The target was a pyridoxamine 5'-phosphate oxidase N-terminal domain-containing protein from Chloroflexota.

Target sequence: MAKMNAREMATFLEGSHIANLVTLYPDGTPHIAPIWYEFRENMFLMFTPSNSRKLQNLAIDNRASISIASYDEPYRYVVAEGYISLDEQSFEAIGLRIATRYRGSQKGEAFVNQLRDEYKMVTLMLSPERLITYKAA

Starting nanobody, numbered sequentially along the chain: QVQLVESGGGLVQAGGSLRLSCAASGSIFGVLNSGWYRQAPGKQRELVATIFSGGSTIYADSVKGRFTISRDNAKNTVYLQMNSLKPEDTAVYYCRHQIKRGRRVKFYWGQGTQVTVSS

All structures and effects on binding described here were predicted by computation rather than measured.

## Mutant 1: I58L/F107Y

Binder I58, in CDR2, rested against target L55, A59 and L86, while F107, in CDR3, grazed target I60, D61 and R63. The I58L/F107Y mutant was predicted to bind far worse than its parent, the starting design. No reliable pose emerged, so the contacts could not explain why such conservative substitutions cost so much.

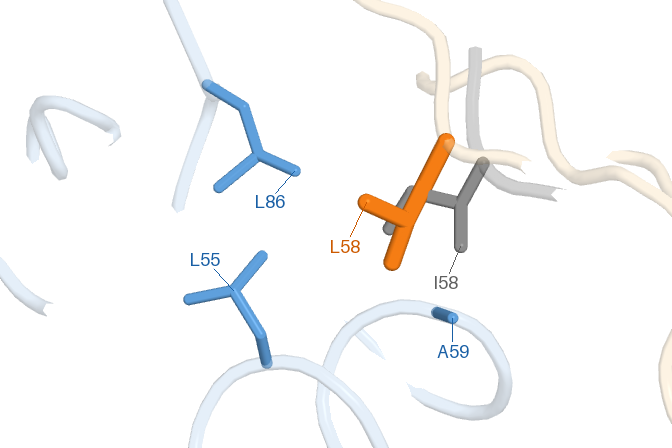
I58L near target L55, A59 and L86, with the old side chain gray, the new one orange and target residues blue. Throughout, dashed lines are the polar contacts of just the one model drawn; the discussion ignores those that don't recur across predictions.

## Mutant 2: T50A/Q98E

Binder T50 (CDR2) packed against target A59 and hydrogen-bonded to its backbone. Binder Q98 (CDR3) hydrogen-bonded to target D61 and the backbone of N62. This mutant was expected to bind much more weakly than the parent, and its placement was uncertain. Alanine lacks the hydroxyl, and glutamate would put a negative charge beside target D61; either could have been responsible.

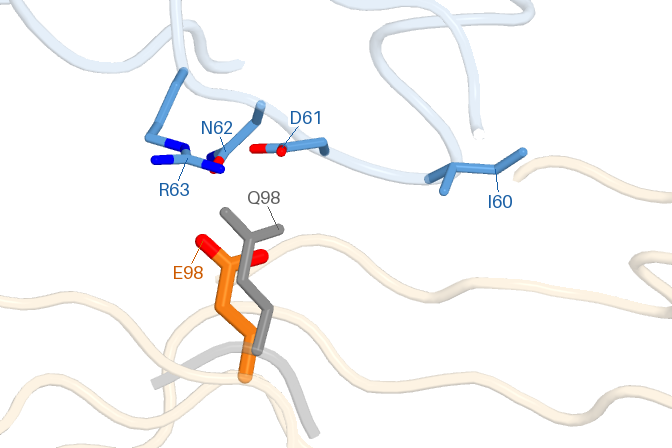
Q98E, superimposed on the parent, near target I60, D61, N62 and R63.

## Mutant 3: R96Y/F107R

In CDR3, binder R96 lay against target I60 and hydrogen-bonded to its backbone, while F107 lightly touched that region. Placed in the parent, R96Y/F107R shifted predicted binding sharply for the worse and left no dependable pose. Tyrosine may have been unable to reproduce arginine's long reach to the backbone, although F107R could also have contributed.

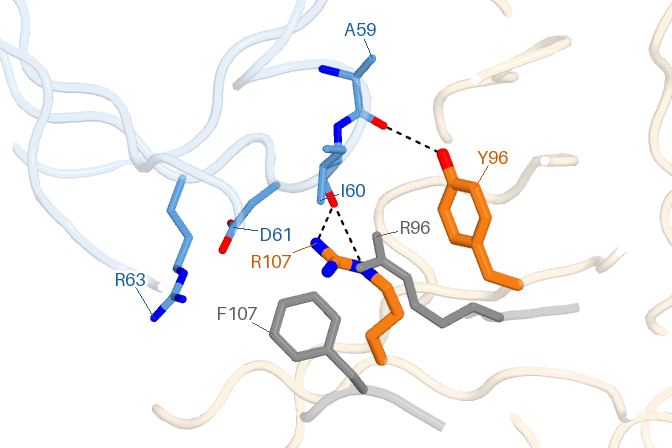
R96Y/F107R near target A59, I60, D61 and R63.

## Mutant 4: T50S/F52Y

Binder T50 held target A59, and its CDR2 neighbor F52 contacted target L58, A59, N62 and L86. Following T50S/F52Y, the nanobody was predicted to bind far less tightly. It could not be positioned with confidence. Losing a methyl group and adding a hydroxyl both make a surface more polar, which may have suited this largely nonpolar patch poorly.

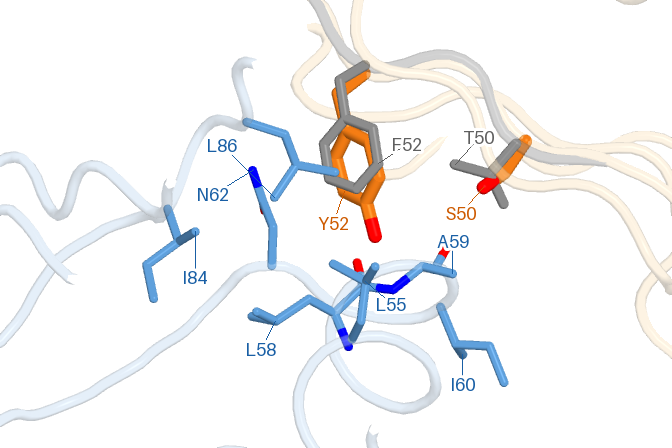
T50S/F52Y, superimposed on the parent, near target L55, L58, A59, I60, N62, I84 and L86.

## Mutant 5: G30N/N33Q

In CDR1, binder G30 had no persistent contact, and N33 only skimmed the target from L58 to N62. The G30N/N33Q mutant was about equal to the parent in computed binding and was not kept. Binder N30 stayed clear of the target, while the longer Q33 hydrogen-bonded to target N62 and the backbone of L58. New hydrogen bonds may gain little when they merely replace bonds to water.

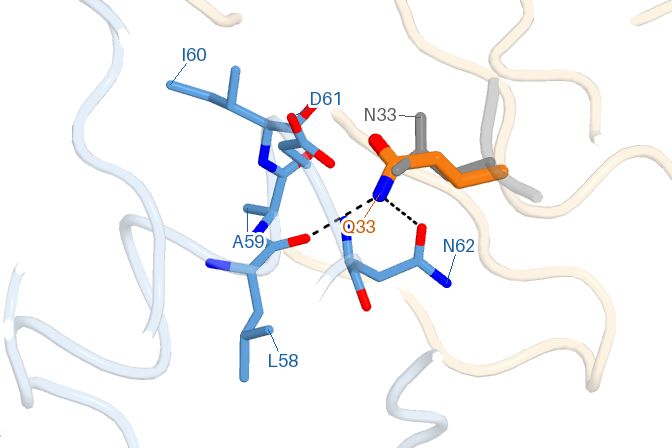
N33Q near target L58, A59, I60, D61 and N62.

## Mutant 6: S56L/I58D

Binder S56 (CDR2) touched target L86 and hydrogen-bonded to its backbone, and binder I58 covered target L55, A59 and L86. The S56L/I58D mutant was predicted to bind far worse. No convincing pose was found. Burying a carboxylate among nonpolar side chains is costly and was a plausible cause, though the serine hydroxyl was lost at the same time.

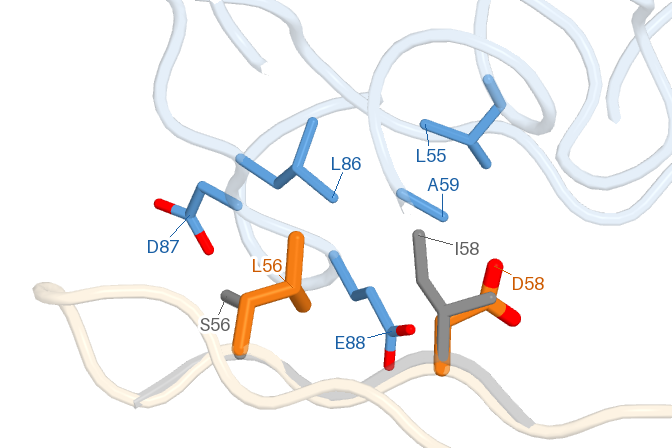
S56L/I58D, superimposed on the parent, near target L55, A59, L86, D87 and E88.

## Mutant 7: N33I/K106E

Binder N33 made only glancing contact with the target from L58 to N62, and K106, in CDR3, had no lasting partner. This mutant was expected to bind much more strongly and became the new parent.

Binder I33 packed against target I60 and N62, while binder F52 lost its contact with target A59. Binder E106 made no stable contact. A snug nonpolar fit beside target I60 was the likeliest explanation, but the charge reversal at 106 might have helped indirectly.

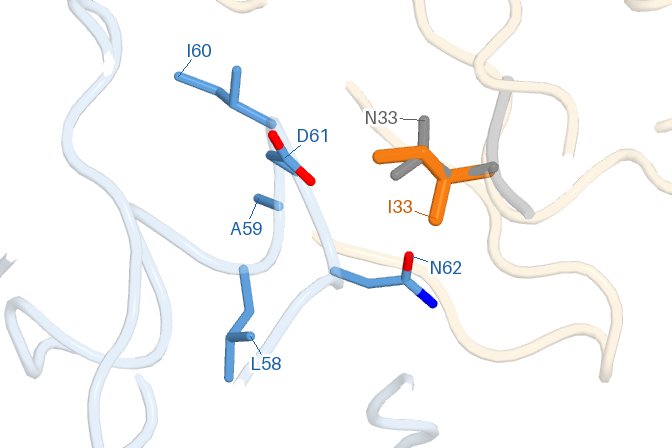
N33I near target L58, A59, I60, D61 and N62.

## Mutant 8: S56R/V105E

Binder S56 hydrogen-bonded to the backbone of target L86, and V105, in CDR3, leaned on target R63 and Y83. In the new parent, S56R/V105E pushed predicted binding steeply downward, with no trustworthy pose. Both substitutions brought charges into close-packed positions, and shedding their water may have cost more than any charge pairing could repay.

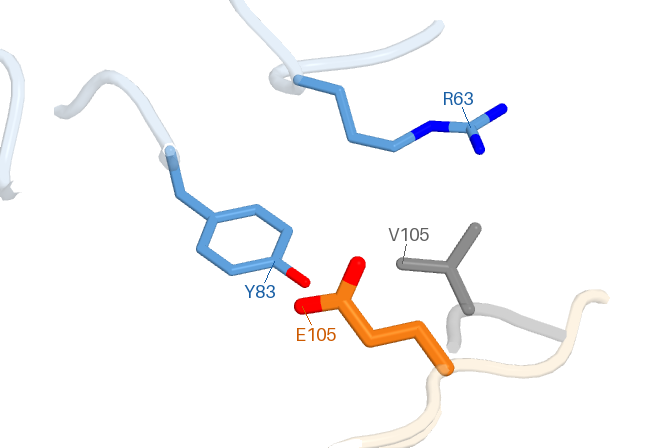
V105E, superimposed on the parent, near target R63 and Y83.

## Mutant 9: I33N/R101E

Binder I33 sat against target I60 and N62, whereas R101, in CDR3, made no regular contact. Following I33N/R101E, the nanobody was predicted to bind far less tightly.

The restored N33 hydrogen-bonded to target N62 but no longer packed on I60. Binder F52 gained contact with target L58 and N62, and binder K100 with target E129, evidently without compensating. This supported a role for isoleucine at 33, although E101, still out of contact, remained a possible contributor.

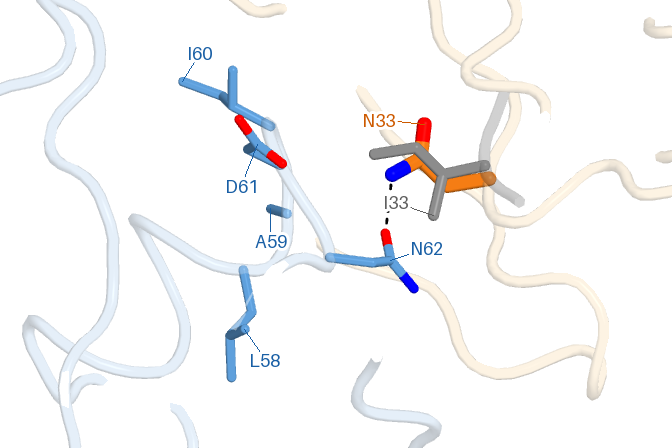
I33N near target L58, A59, I60, D61 and N62.

## Mutant 10: L32D/I58M

Binder L32 (CDR1) packed against target Y83, and binder I58 against target L55, A59 and L86. The L32D/I58M mutant was modelled as a much weaker binder than the parent, and its pose was unresolved. Aspartate is a poor replacement for leucine against an aromatic ring, and flexible methionine may have fitted less well than isoleucine.

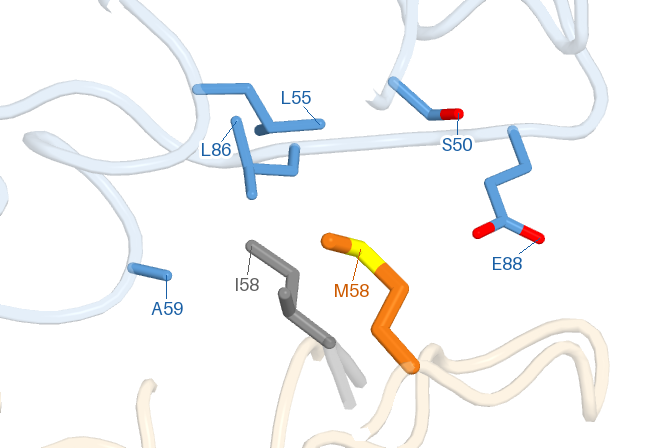
I58M near target S50, L55, A59, L86 and E88.

## Mutant 11: F52L/R96K

In this parent, binder F52 contacted target L86, and binder R96 hydrogen-bonded to the backbone of target I60. The F52L/R96K mutant was predicted to bind far worse and had no well-defined placement. Leucine preserves hydrophobicity and lysine preserves charge, so the result suggested that shape or reach mattered at one or both positions.

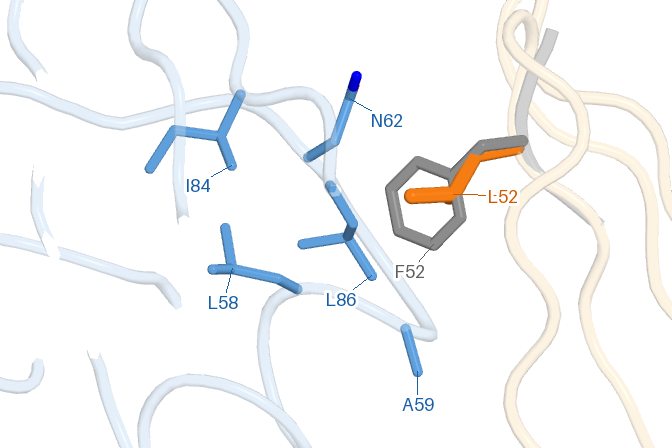
F52L, superimposed on the parent, near target L58, A59, N62, I84 and L86.

## Mutant 12: L32M/I58D

Binder L32 met target Y83, while binder I58 lay on the patch formed by target L55, A59 and L86. This mutant was expected to bind much more weakly than the parent.

The nanobody adopted a different pose, with its M32 against target M43 and its D58 in a salt bridge with target R40. Aspartate had probably made the original nonpolar site unfavorable, and the new salt bridge did not make up for leaving it.

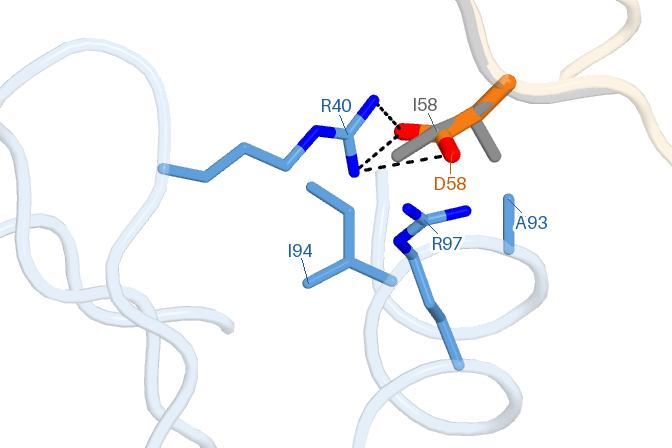
I58D, with the two binders superimposed, near target R40, A93, I94 and R97.

## Mutant 13: S56Y/V105S

Binder S56 touched target L86 and bonded to its backbone, and binder V105 contacted target R63 and Y83. Placed in the parent, S56Y/V105S shifted predicted binding favorably, and this mutant became the next parent.

Binder Y56 gave up the hydrogen bond but spread across target L55, L86, E88 and V122. Binder S105 stayed against target Y83 and formed a backbone hydrogen bond with it. Elsewhere, binder F52 gained target L58 and A59, binder Q98 packed on target N62, and binder I58 lost target L86. Broader coverage by the aromatic ring probably helped, though its effect could not be separated from that of V105S.

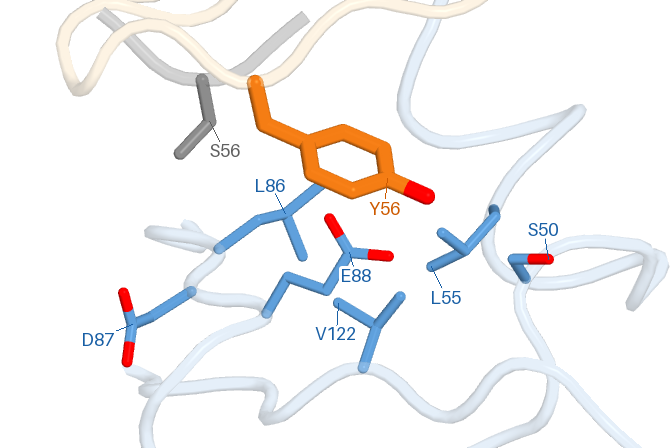
S56Y near target S50, L55, L86, D87, E88 and V122.

## Mutant 14: I33Y/T50L

Binder I33 packed against target I60 and N62, and binder T50 hydrogen-bonded to the backbone of target A59. Following I33Y/T50L, the nanobody was predicted to bind far less tightly.

The pose changed, leaving binder Y33 against target L86 and binder L50 just brushing it. The larger side chains may have crowded the surface around target A59 and I60, and leucine could not supply threonine's hydrogen bond.

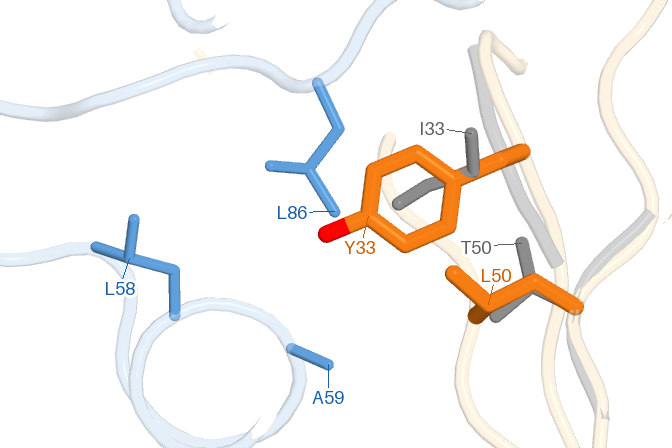
I33Y/T50L, with the two binders superimposed, near target L58, A59 and L86.

## Mutant 15: R104Y/F107P

In CDR3, binder R104 made a backbone hydrogen bond with target Y83, and F107 now packed against target D61. The R104Y/F107P mutant was computed to be a much weaker binder than the parent.

Binder Y104 scarcely reached target Y83, and P107 lost steady contact. Binder Q98 lost its packing on target D61 and its bond to the N62 backbone, and binder L32 lost target N62, although binder Y56 gained a hydrogen bond to target E88. Such scattered losses suggested a distorted CDR3, perhaps because proline restricts the backbone.

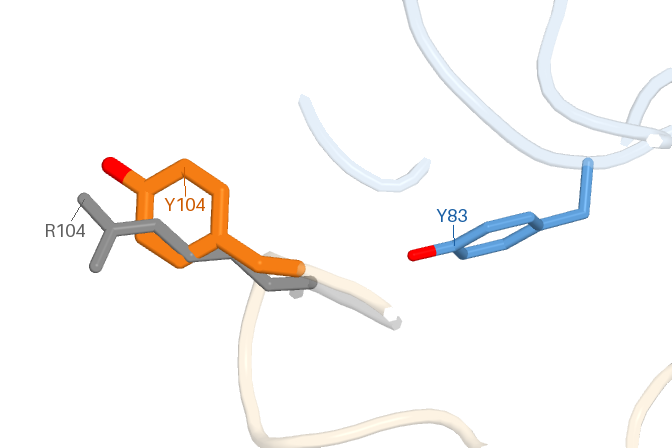
R104Y near target Y83.

## Mutant 16: Y56G/I58L

Binder Y56 covered target L55, L86, E88 and V122, and binder I58 contacted target L55 and A59. The Y56G/I58L mutant was predicted to bind worse than the parent.

Binder G56 only grazed target L86, whereas binder L58 packed against target L55, A59 and L86. Binder Q98 traded packing on target N62 for a hydrogen bond, and binder S105 gained target R63. Binder L32 lost target N62, and binder F52 lost target A59. Since leucine maintained the contacts at 58, removing the tyrosine ring was the likelier cause.

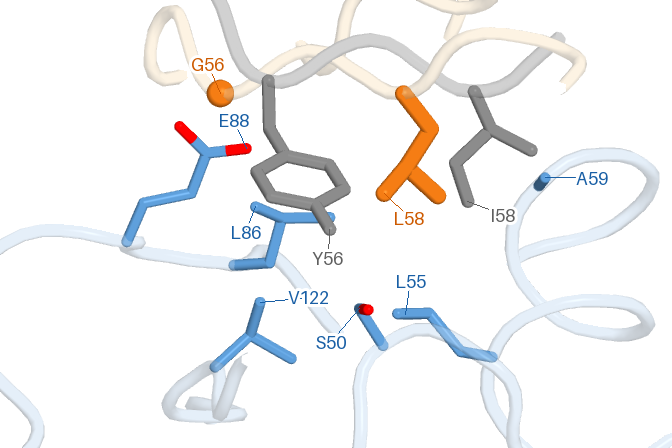
Y56G/I58L near target S50, L55, A59, L86, E88 and V122.

## What the predictions favored

The best design was mutant 13, carrying N33I/S56Y/V105S/K106E. It had a confidently modelled interface and was predicted to bind far better than the starting nanobody.

Final sequence: QVQLVESGGGLVQAGGSLRLSCAASGSIFGVLISGWYRQAPGKQRELVATIFSGGYTIYADSVKGRFTISRDNAKNTVYLQMNSLKPEDTAVYYCRHQIKRGRRSEFYWGQGTQVTVSS

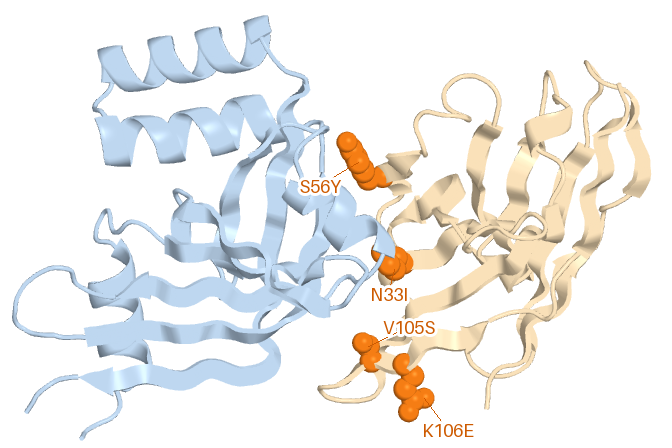
The whole final complex, with the target pale blue, the binder pale orange and side chains that differ from the start as orange spheres.

The predictions favored nonpolar coverage of target L55, L58, A59, I60, L86 and V122. The binder supplied this with aromatic rings at 52 and 56 and isoleucines at 33 and 58. Beside these, binder T50, R96 and Q98 hydrogen-bonded to the target backbone at A59, I60 and N62, respectively, and Q98 also bonded to target D61.

Target Y83 formed another anchor, with packing from binder L32, K100 and S105 and backbone hydrogen bonds from binder R103, R104 and S105. Binder K100 also provided a positive charge to pair with target E129.

Because substitutions came in pairs, individual preferences remained inferences. The predictions argued against acidic residues at binder 32, 58 and 98, extra bulk at 33 and 50, glycine at 56 and proline at 107. Even conservative changes at 50, 52 and 96 appeared risky. Overall, they favored extending well-fitted nonpolar contact while preserving the hydrogen bonds to the target backbone from A59 to N62.